# A minibinder against an Aquimarina helix-turn-helix protein

Target, a helix-turn-helix type 11 domain-containing protein from Aquimarina (possibly one domain of it): MGIIIKHIKTIERIDQLTRLQATGSPEQLASRLGISKTKLYRIIDLMKELNAPICYDVAIQSYIYVEEVGFKFGFYSKEQNSNTRSHLASVL

Starting binder, 65 residues: SEDEELRRALEEFAPGMMPEDARRLRENFEDPTARQFIYILMTIAKKNGISPEQAYRRVMSHLGQ

A model of the two together, with the target as the first chain:
Amino acid sequence: MGIIIKHIKTIERIDQLTRLQATGSPEQLASRLGISKTKLYRIIDLMKELNAPICYDVAIQSYIYVEEVGFKFGFYSKEQNSNTRSHLASVL
Amino acid sequence: SEDEELRRALEEFAPGMMPEDARRLRENFEDPTARQFIYILMTIAKKNGISPEQAYRRVMSHLGQ
């Protein structure tokens, strides 16, 4: 359970940094999150399976969303009201 | 209601989970992160047309190992 919650919170951090176009390289992002690059790539793959339009932009050295999403994952915001931004307390 | 839908989904997914995971999800049902996990399972099951047990295993493959 704690591992599941931790990983969900990691997804939320990746989303936040991606929106700011401030993730850094995959190596830098993984280091910042305290996970391996392999784990980072698995989490990114899950986000893509959840319809996040995420990709890595080499020119700016950041993951970005290639289109505006109605609070991303579609899953966190798409079927639910616009609640994800109000989750700041639960992420900190 | 979305609250009722999430509770129903939790009970649908619970039999295929580790008992400790199911118990903690029930105990923390009001936690937004726990609710997001249930939503992820529902989305993966629906998108891929797979059973609750298969969806749980697929998500855990991404997250745990």

The site has two main parts. Near the target's N-terminus, M1, I4, I5 and I8 present a nonpolar surface, met mainly by binder helices 2 and 3. On another target helix, L46 and L50 lie among the charged R42, D45 and E49, facing binder helices 3 and 4.

All structures here are computed rather than measured, so read every effect on binding as a prediction. Each variant carries a mutation in the binder and is compared with the parent, the best design up to that point.

## Binder helices 2 and 3

Problem: Does Y39R reduce the binder's affinity for the target?

Solution: No, predicted affinity seems steady. Y39, on binder helix 3, has no lasting contact with the target, and neither does arginine. That probably explains why trading a ring for a positive charge matters little. The parent keeps Y39.

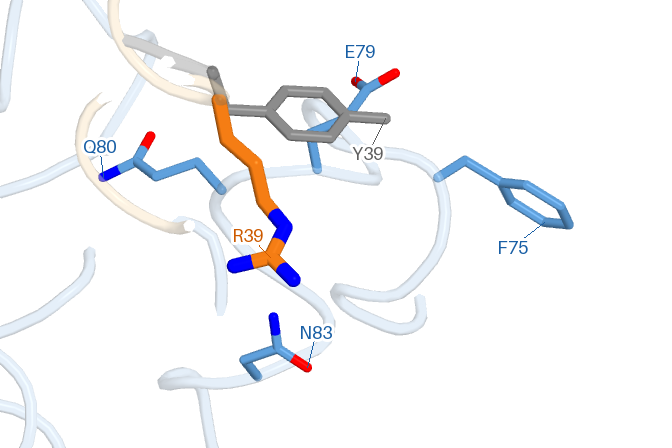
Y39R near target F75, E79, Q80 and N83, with the old side chain in gray, the new one in orange and target residues in blue. Each close-up shows one of several predicted models, with close polar atoms joined by dashes; the text counts only contacts that most of the models share.

Problem: F37R: keep or toss, binding-wise?

Solution: Toss; predicted binding worsens sharply. F37, on binder helix 3, rests against target I4 and I8, whereas the arginine variant cannot be placed reliably on the target. The likely cost is twofold: the ring's nonpolar packing disappears, and a charge arrives where isoleucines cannot compensate for it.

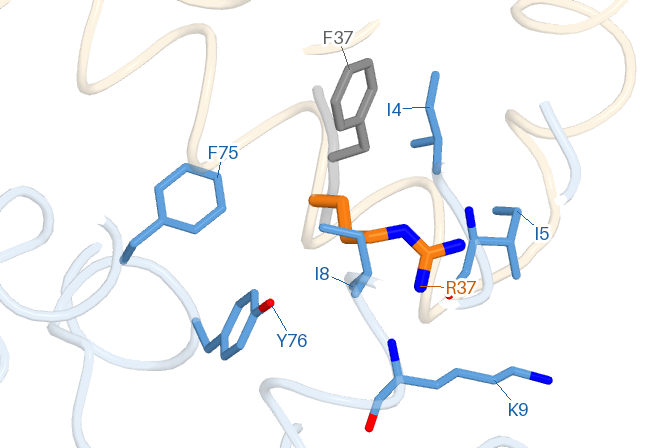
F37R laid onto the parent's pose, with target I4, I5, I8 and K9.

Problem: True or false: L25Y makes the design a weaker binder of the target.

Solution: True, it is predicted to become weaker, so L25 stays. This leucine on binder helix 2 touches target M1. With tyrosine, the arrangement of the complex is uncertain. The larger ring and its hydroxyl may fit poorly, but there are no dependable new contacts to confirm that.

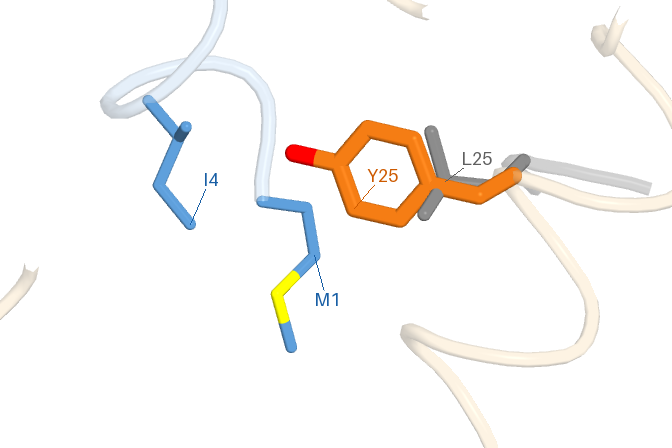
L25Y with target M1 and I4.

## Around target L46, E49 and L50

Problem: Does the I44W variant bind the target more tightly than the parent?

Solution: No; modelled binding is weaker, and I44 is retained. From binder helix 3, the isoleucine lies against target E49 and L50. The tryptophan variant yields no trustworthy bound structure. Both side chains are hydrophobic, so size or shape is the more plausible trouble.

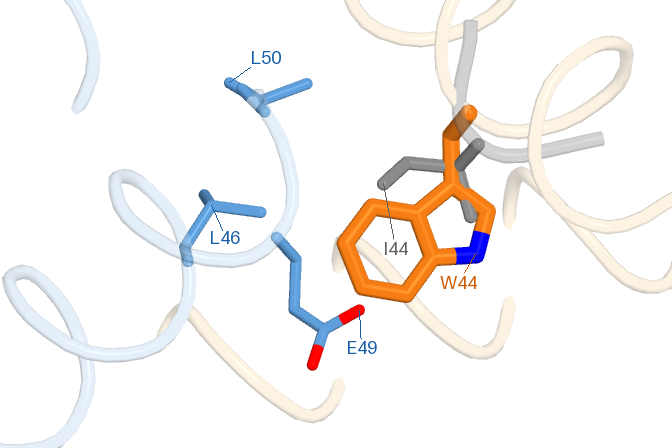
I44W with target L46, E49 and L50.

Problem: What happens to binding if we go with H62M?

Solution: Nothing really; predicted binding is roughly unchanged. H62, on binder helix 4, touches target D45 and L46 and hydrogen-bonds to target E49 and the R42 backbone. Methionine packs against target D45, L46 and E49 without those bonds. The binder also shifts, and its L63 backbone loses a hydrogen bond to target H7. Packing may make up for the missing polar contacts. H62 stays.

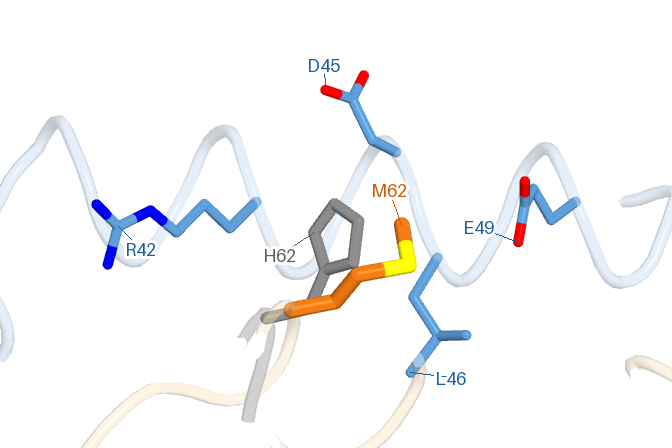
H62M with target R42, D45, L46 and E49.

Problem: Does Y39A reduce the binder's affinity for the target?

Solution: No, computed affinity seems to hold. Where the parent's tyrosine has no persistent partner, alanine meets target F73, a loop residue, as the binder repositions. That contact brings no evident gain. Together with Y39R, this suggests that position 39 contributes little, and the parent is unchanged.

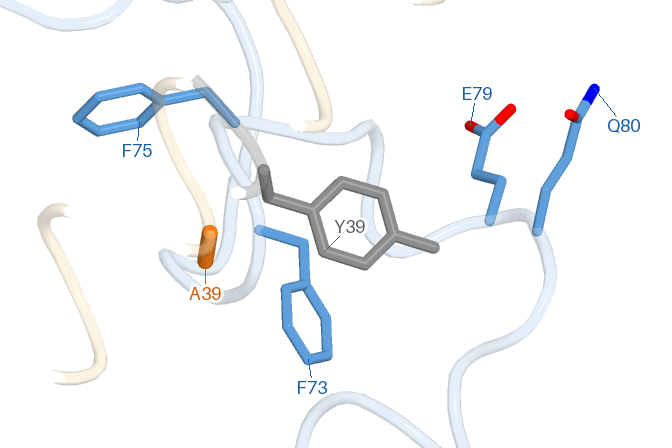
Y39A with target F73, F75, E79 and Q80.

Problem: N48F: keep or toss, as far as binding goes?

Solution: Keep; predicted binding improves. N48, on binder helix 3, hydrogen-bonds to target E49. Phenylalanine instead lies against that glutamate, and binder H62 now packs against it too. Glutamate has a nonpolar stem beneath its charged tip, and covering it may be worth more than a hydrogen bond that water can also supply. The N48F variant becomes the parent.

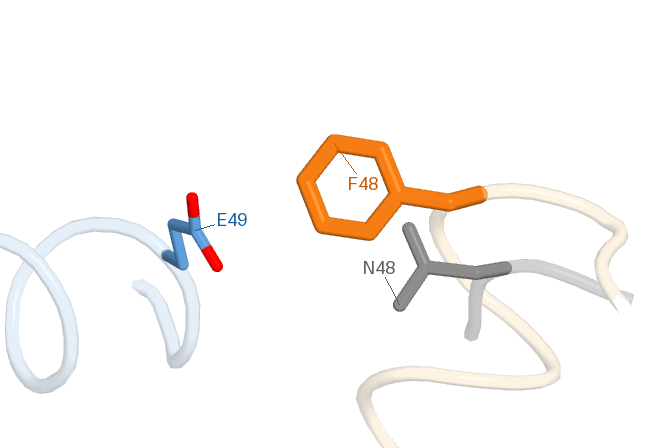
N48F with target E49.

## The target's N-terminal helix

Problem: True or false: T33Y weakens the binder's hold on the target.

Solution: False, it is predicted to become a stronger binder. T33, early in binder helix 3, touches target I5 and I8. Tyrosine keeps those contacts, extends along the target helix to K9 and E12, and hydrogen-bonds to E12. The longer reach appears to outweigh the loss of a hydrogen bond from the binder's G64 backbone to target K39. The parent is now T33Y/N48F.

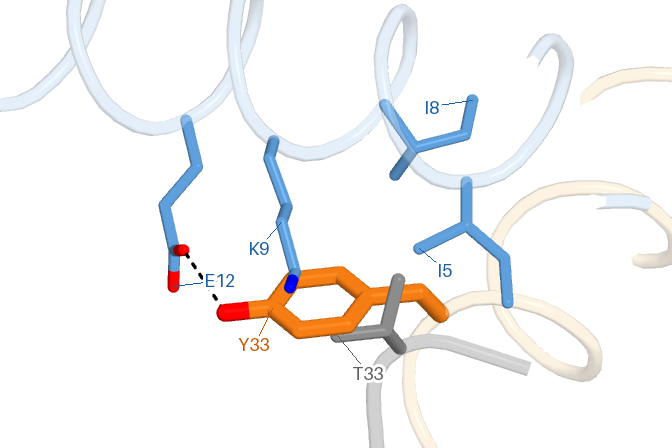
T33Y with target I5, I8, K9 and E12.

Problem: Does the R24E variant bind the target more tightly than the parent?

Solution: Yes, it is predicted to bind far more tightly. R24, on binder helix 2, leans on target M1. Glutamate instead nestles against target G2 and I4 and hydrogen-bonds to the backbone of target I3, I4 and I5. The binder shifts, bringing its N28 and D31 against target I5.

The first turn of a helix has unpaired backbone NH groups and a partial positive charge. A carboxylate complements both, while arginine does not, so capping the target helix is the likely source of the gain. R24E/T33Y/N48F becomes the parent.

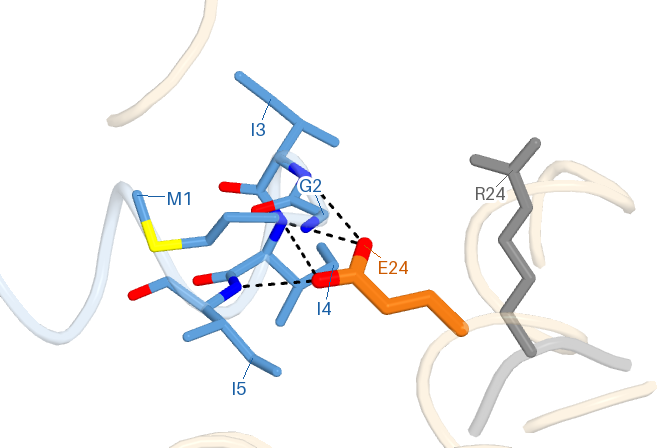
R24E with target M1, G2, I3, I4 and I5.

Problem: What happens to binding if we go with L25V?

Solution: Very little; modelled binding stays about level. In the current parent, binder L25 only grazes target I4. Valine makes fuller contact with it, but to no clear advantage. A compact aliphatic side chain seems sufficient here, and the parent keeps leucine.

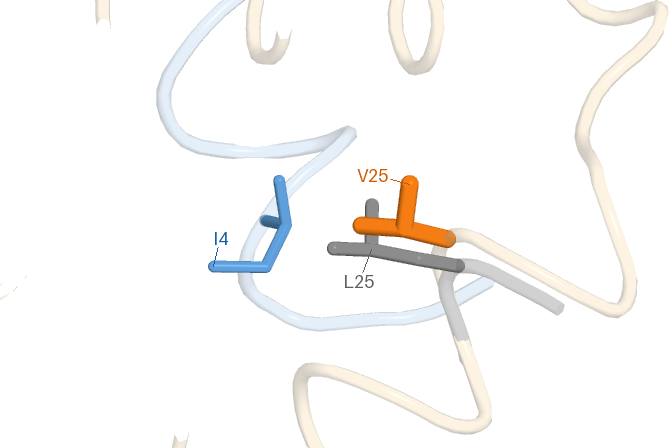
L25V with target I4.

## Binder helices 4 and 2

Problem: Does H62K reduce the binder's affinity for the target?

Solution: No, predicted affinity seems steady, and H62 stays. Histidine packs against target D45, L46 and E49, with hydrogen bonds to E49 and the R42 backbone. Lysine lies along target R42 and L46 and forms salt bridges with D45 and E49. Meanwhile, binder I44 trades target E49 for L46, and binder L63 reaches target I11. Charged groups must shed water to pair, which may be why the salt bridges bring no net gain.

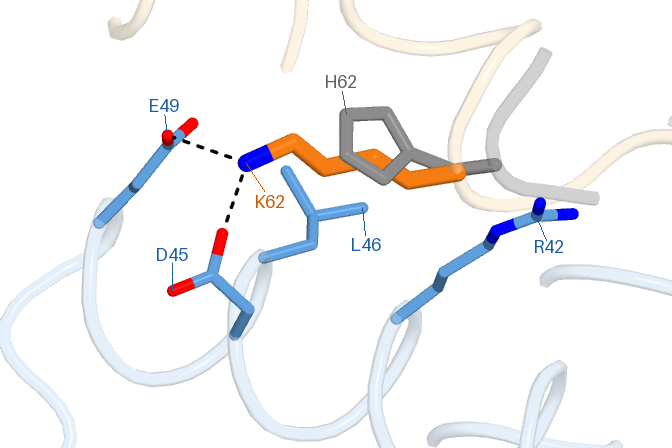
H62K with target R42, D45, L46 and E49.

Problem: L25K: keep or toss, binding-wise?

Solution: Toss; computed binding is much worse. Binder L25 only brushes target I4, yet the lysine variant has no credible docked arrangement. Losing so slight a contact does not explain the drop. Since valine is tolerated while tyrosine and lysine are not, a modest nonpolar residue may be needed to seat helix 2, which also carries the binder's E24.

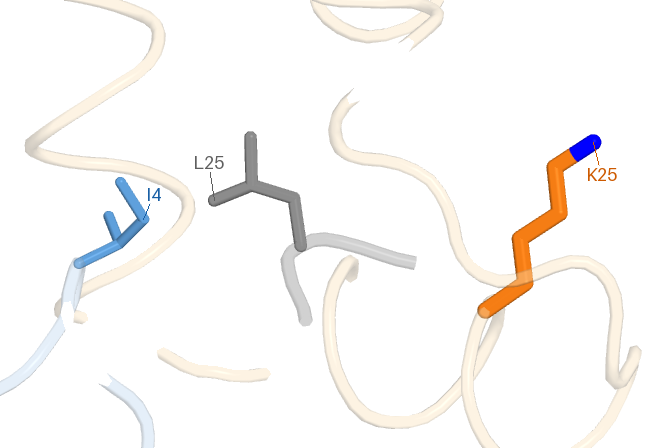
L25K laid onto the parent's pose, with target I4.

Problem: True or false: H62Y makes the design a weaker binder.

Solution: False; its predicted binding barely shifts. Like histidine, tyrosine touches target D45, L46 and E49 and hydrogen-bonds to E49. It packs against target R42 in place of bonding to its backbone, while binder K47 loses its packing against target E49. Position 62 seems to accept varied side chains that cover target L46. The parent keeps H62.

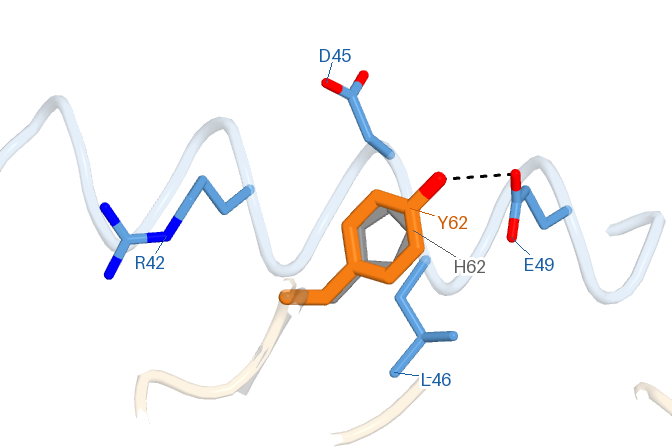
H62Y with target R42, D45, L46 and E49.

## Around target I5 and I8

Problem: Does the I40W variant bind the target more tightly than the parent?

Solution: No; binding is expected to be weaker, so I40 stays. In the middle of binder helix 3, the isoleucine rests on target L50. Tryptophan spreads across target I8, I11, L50 and F73, while binder D31 loses touch with target I5. The bulky ring may disturb the fit elsewhere: touching more of the target need not mean fitting it better.

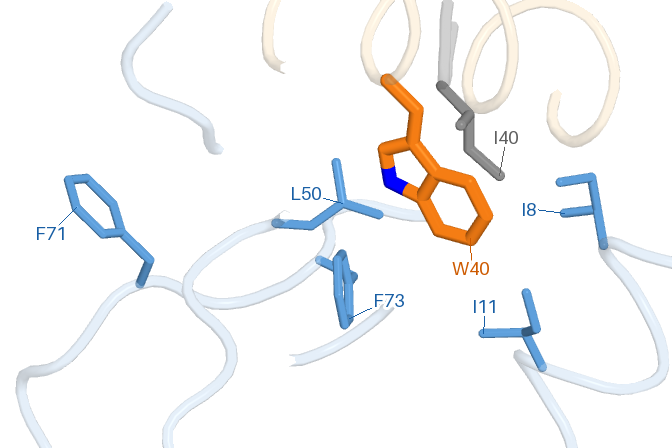
I40W with target I8, I11, L50, F71 and F73.

Problem: What happens to binding if we go with Y33H?

Solution: Nothing much; the prediction is roughly unchanged. Histidine preserves tyrosine's contacts with target I5, I8 and K9 and still hydrogen-bonds to target E12, though it no longer packs against it. Binder I44 also loses contact with target E49. The smaller ring apparently reaches far enough, but the parent keeps Y33.

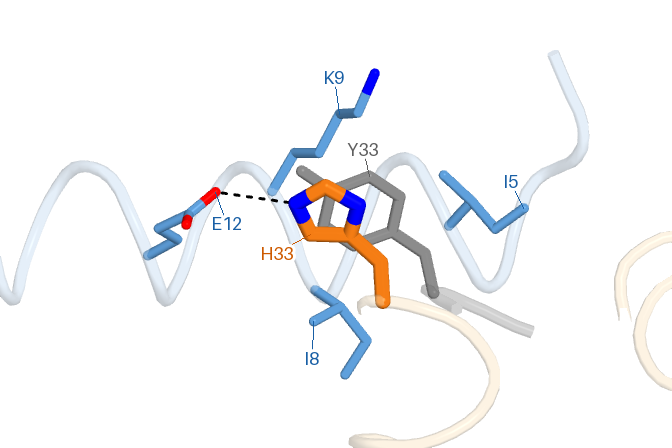
Y33H with target I5, I8, K9 and E12.

Problem: Does N28Y lower the binder's affinity for the target?

Solution: No, modelled affinity seems unaltered. N28, on binder helix 2, touches target I5, and the larger tyrosine finds no further partner. Binder A34 gains contact with target I5, while the binder's L63 backbone loses its hydrogen bond to target H7. These changes may offset each other, and N28 stays.

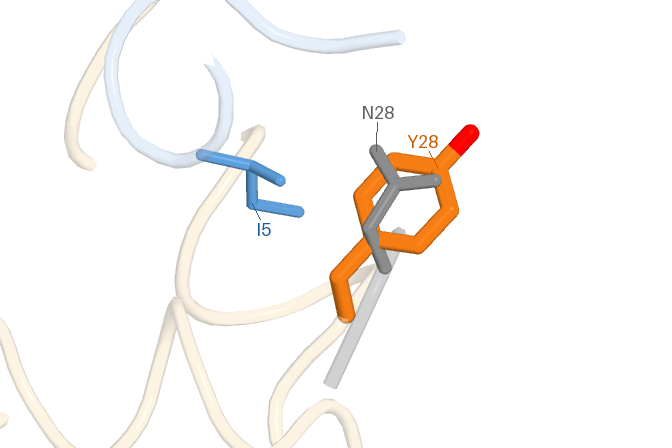
N28Y with target I5.

Problem: Y33R: keep or toss, for binding?

Solution: Either. Predicted binding is unaffected, so Y33 remains. Like tyrosine, arginine spans target I5, I8, K9 and E12. It replaces the hydrogen bond to E12 with a salt bridge, but also brings its positive charge close to target K9. Attraction and repulsion plausibly cancel.

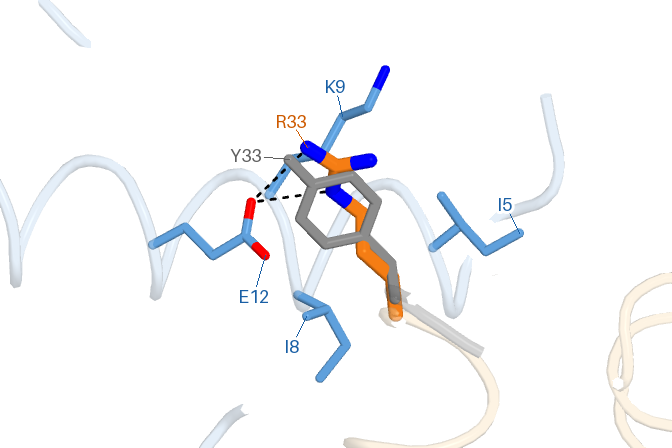
Y33R with target I5, I8, K9 and E12.

Problem: True or false: Y33Q weakens binding to the target.

Solution: False; computed binding hardly moves, and Y33 is retained. Glutamine reproduces tyrosine's contacts with target I5, I8, K9 and E12, including the hydrogen bond to E12. Binder Q36 also gains a hydrogen bond to the backbone of target F73. Across the position 33 variants, reach and a polar tip appear to matter more than an aromatic ring.

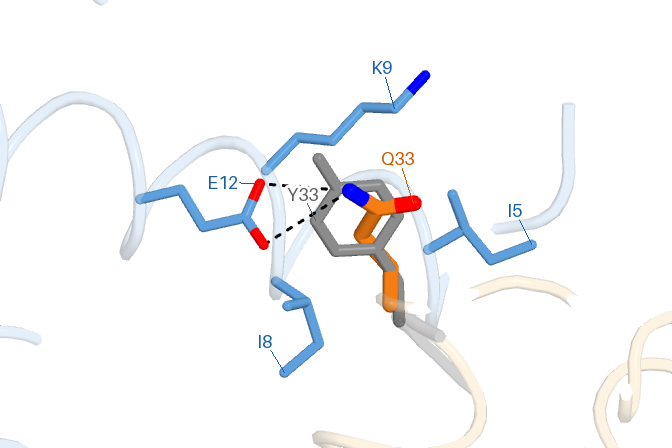
Y33Q with target I5, I8, K9 and E12.

## The whole interface

The best design overall is R24E/T33Y/N48F. It is predicted to bind far better than the starting binder, and its interface is modelled with confidence.

Final binder: SEDEELRRALEEFAPGMMPEDARELRENFEDPYARQFIYILMTIAKKFGISPEQAYRRVMSHLGQ

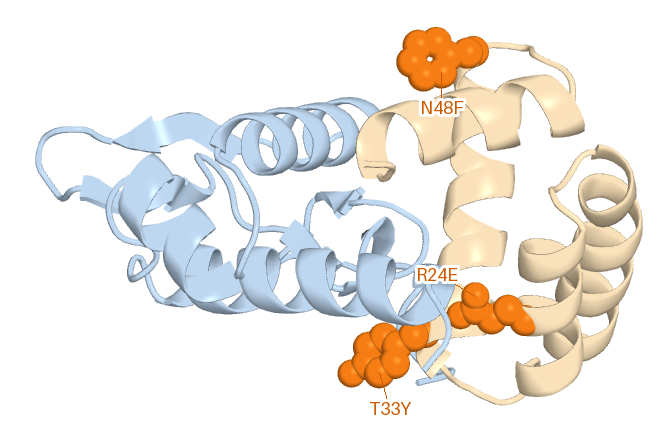
The final complex, with the target in pale blue, the binder in pale orange and the R24E/T33Y/N48F side chains as orange spheres.

Along the target's N-terminal helix, the predictions favor glutamate at binder position 24, where it can cap the backbone of target I3, I4 and I5. They favor phenylalanine at 37 against target I4 and I8. At 33, they prefer a side chain long enough to reach target K9 and bond with E12, with tyrosine, histidine, glutamine and arginine serving about equally.

Around target L46, E49 and L50, the predictions favor isoleucine at binder positions 40 and 44, and phenylalanine over asparagine at 48. Histidine, methionine, lysine and tyrosine all cover target L46 from position 62. Binder K47, R58 and L63 add polar contacts in the model, although no variant tests them. Positions 28 and 39 are indifferent to the mutations tried.

The predictions argue against tryptophan at binder positions 40 or 44, arginine at 37, and tyrosine or lysine at 25. Position 25 fares best as leucine or valine, even though it has little contact with the target.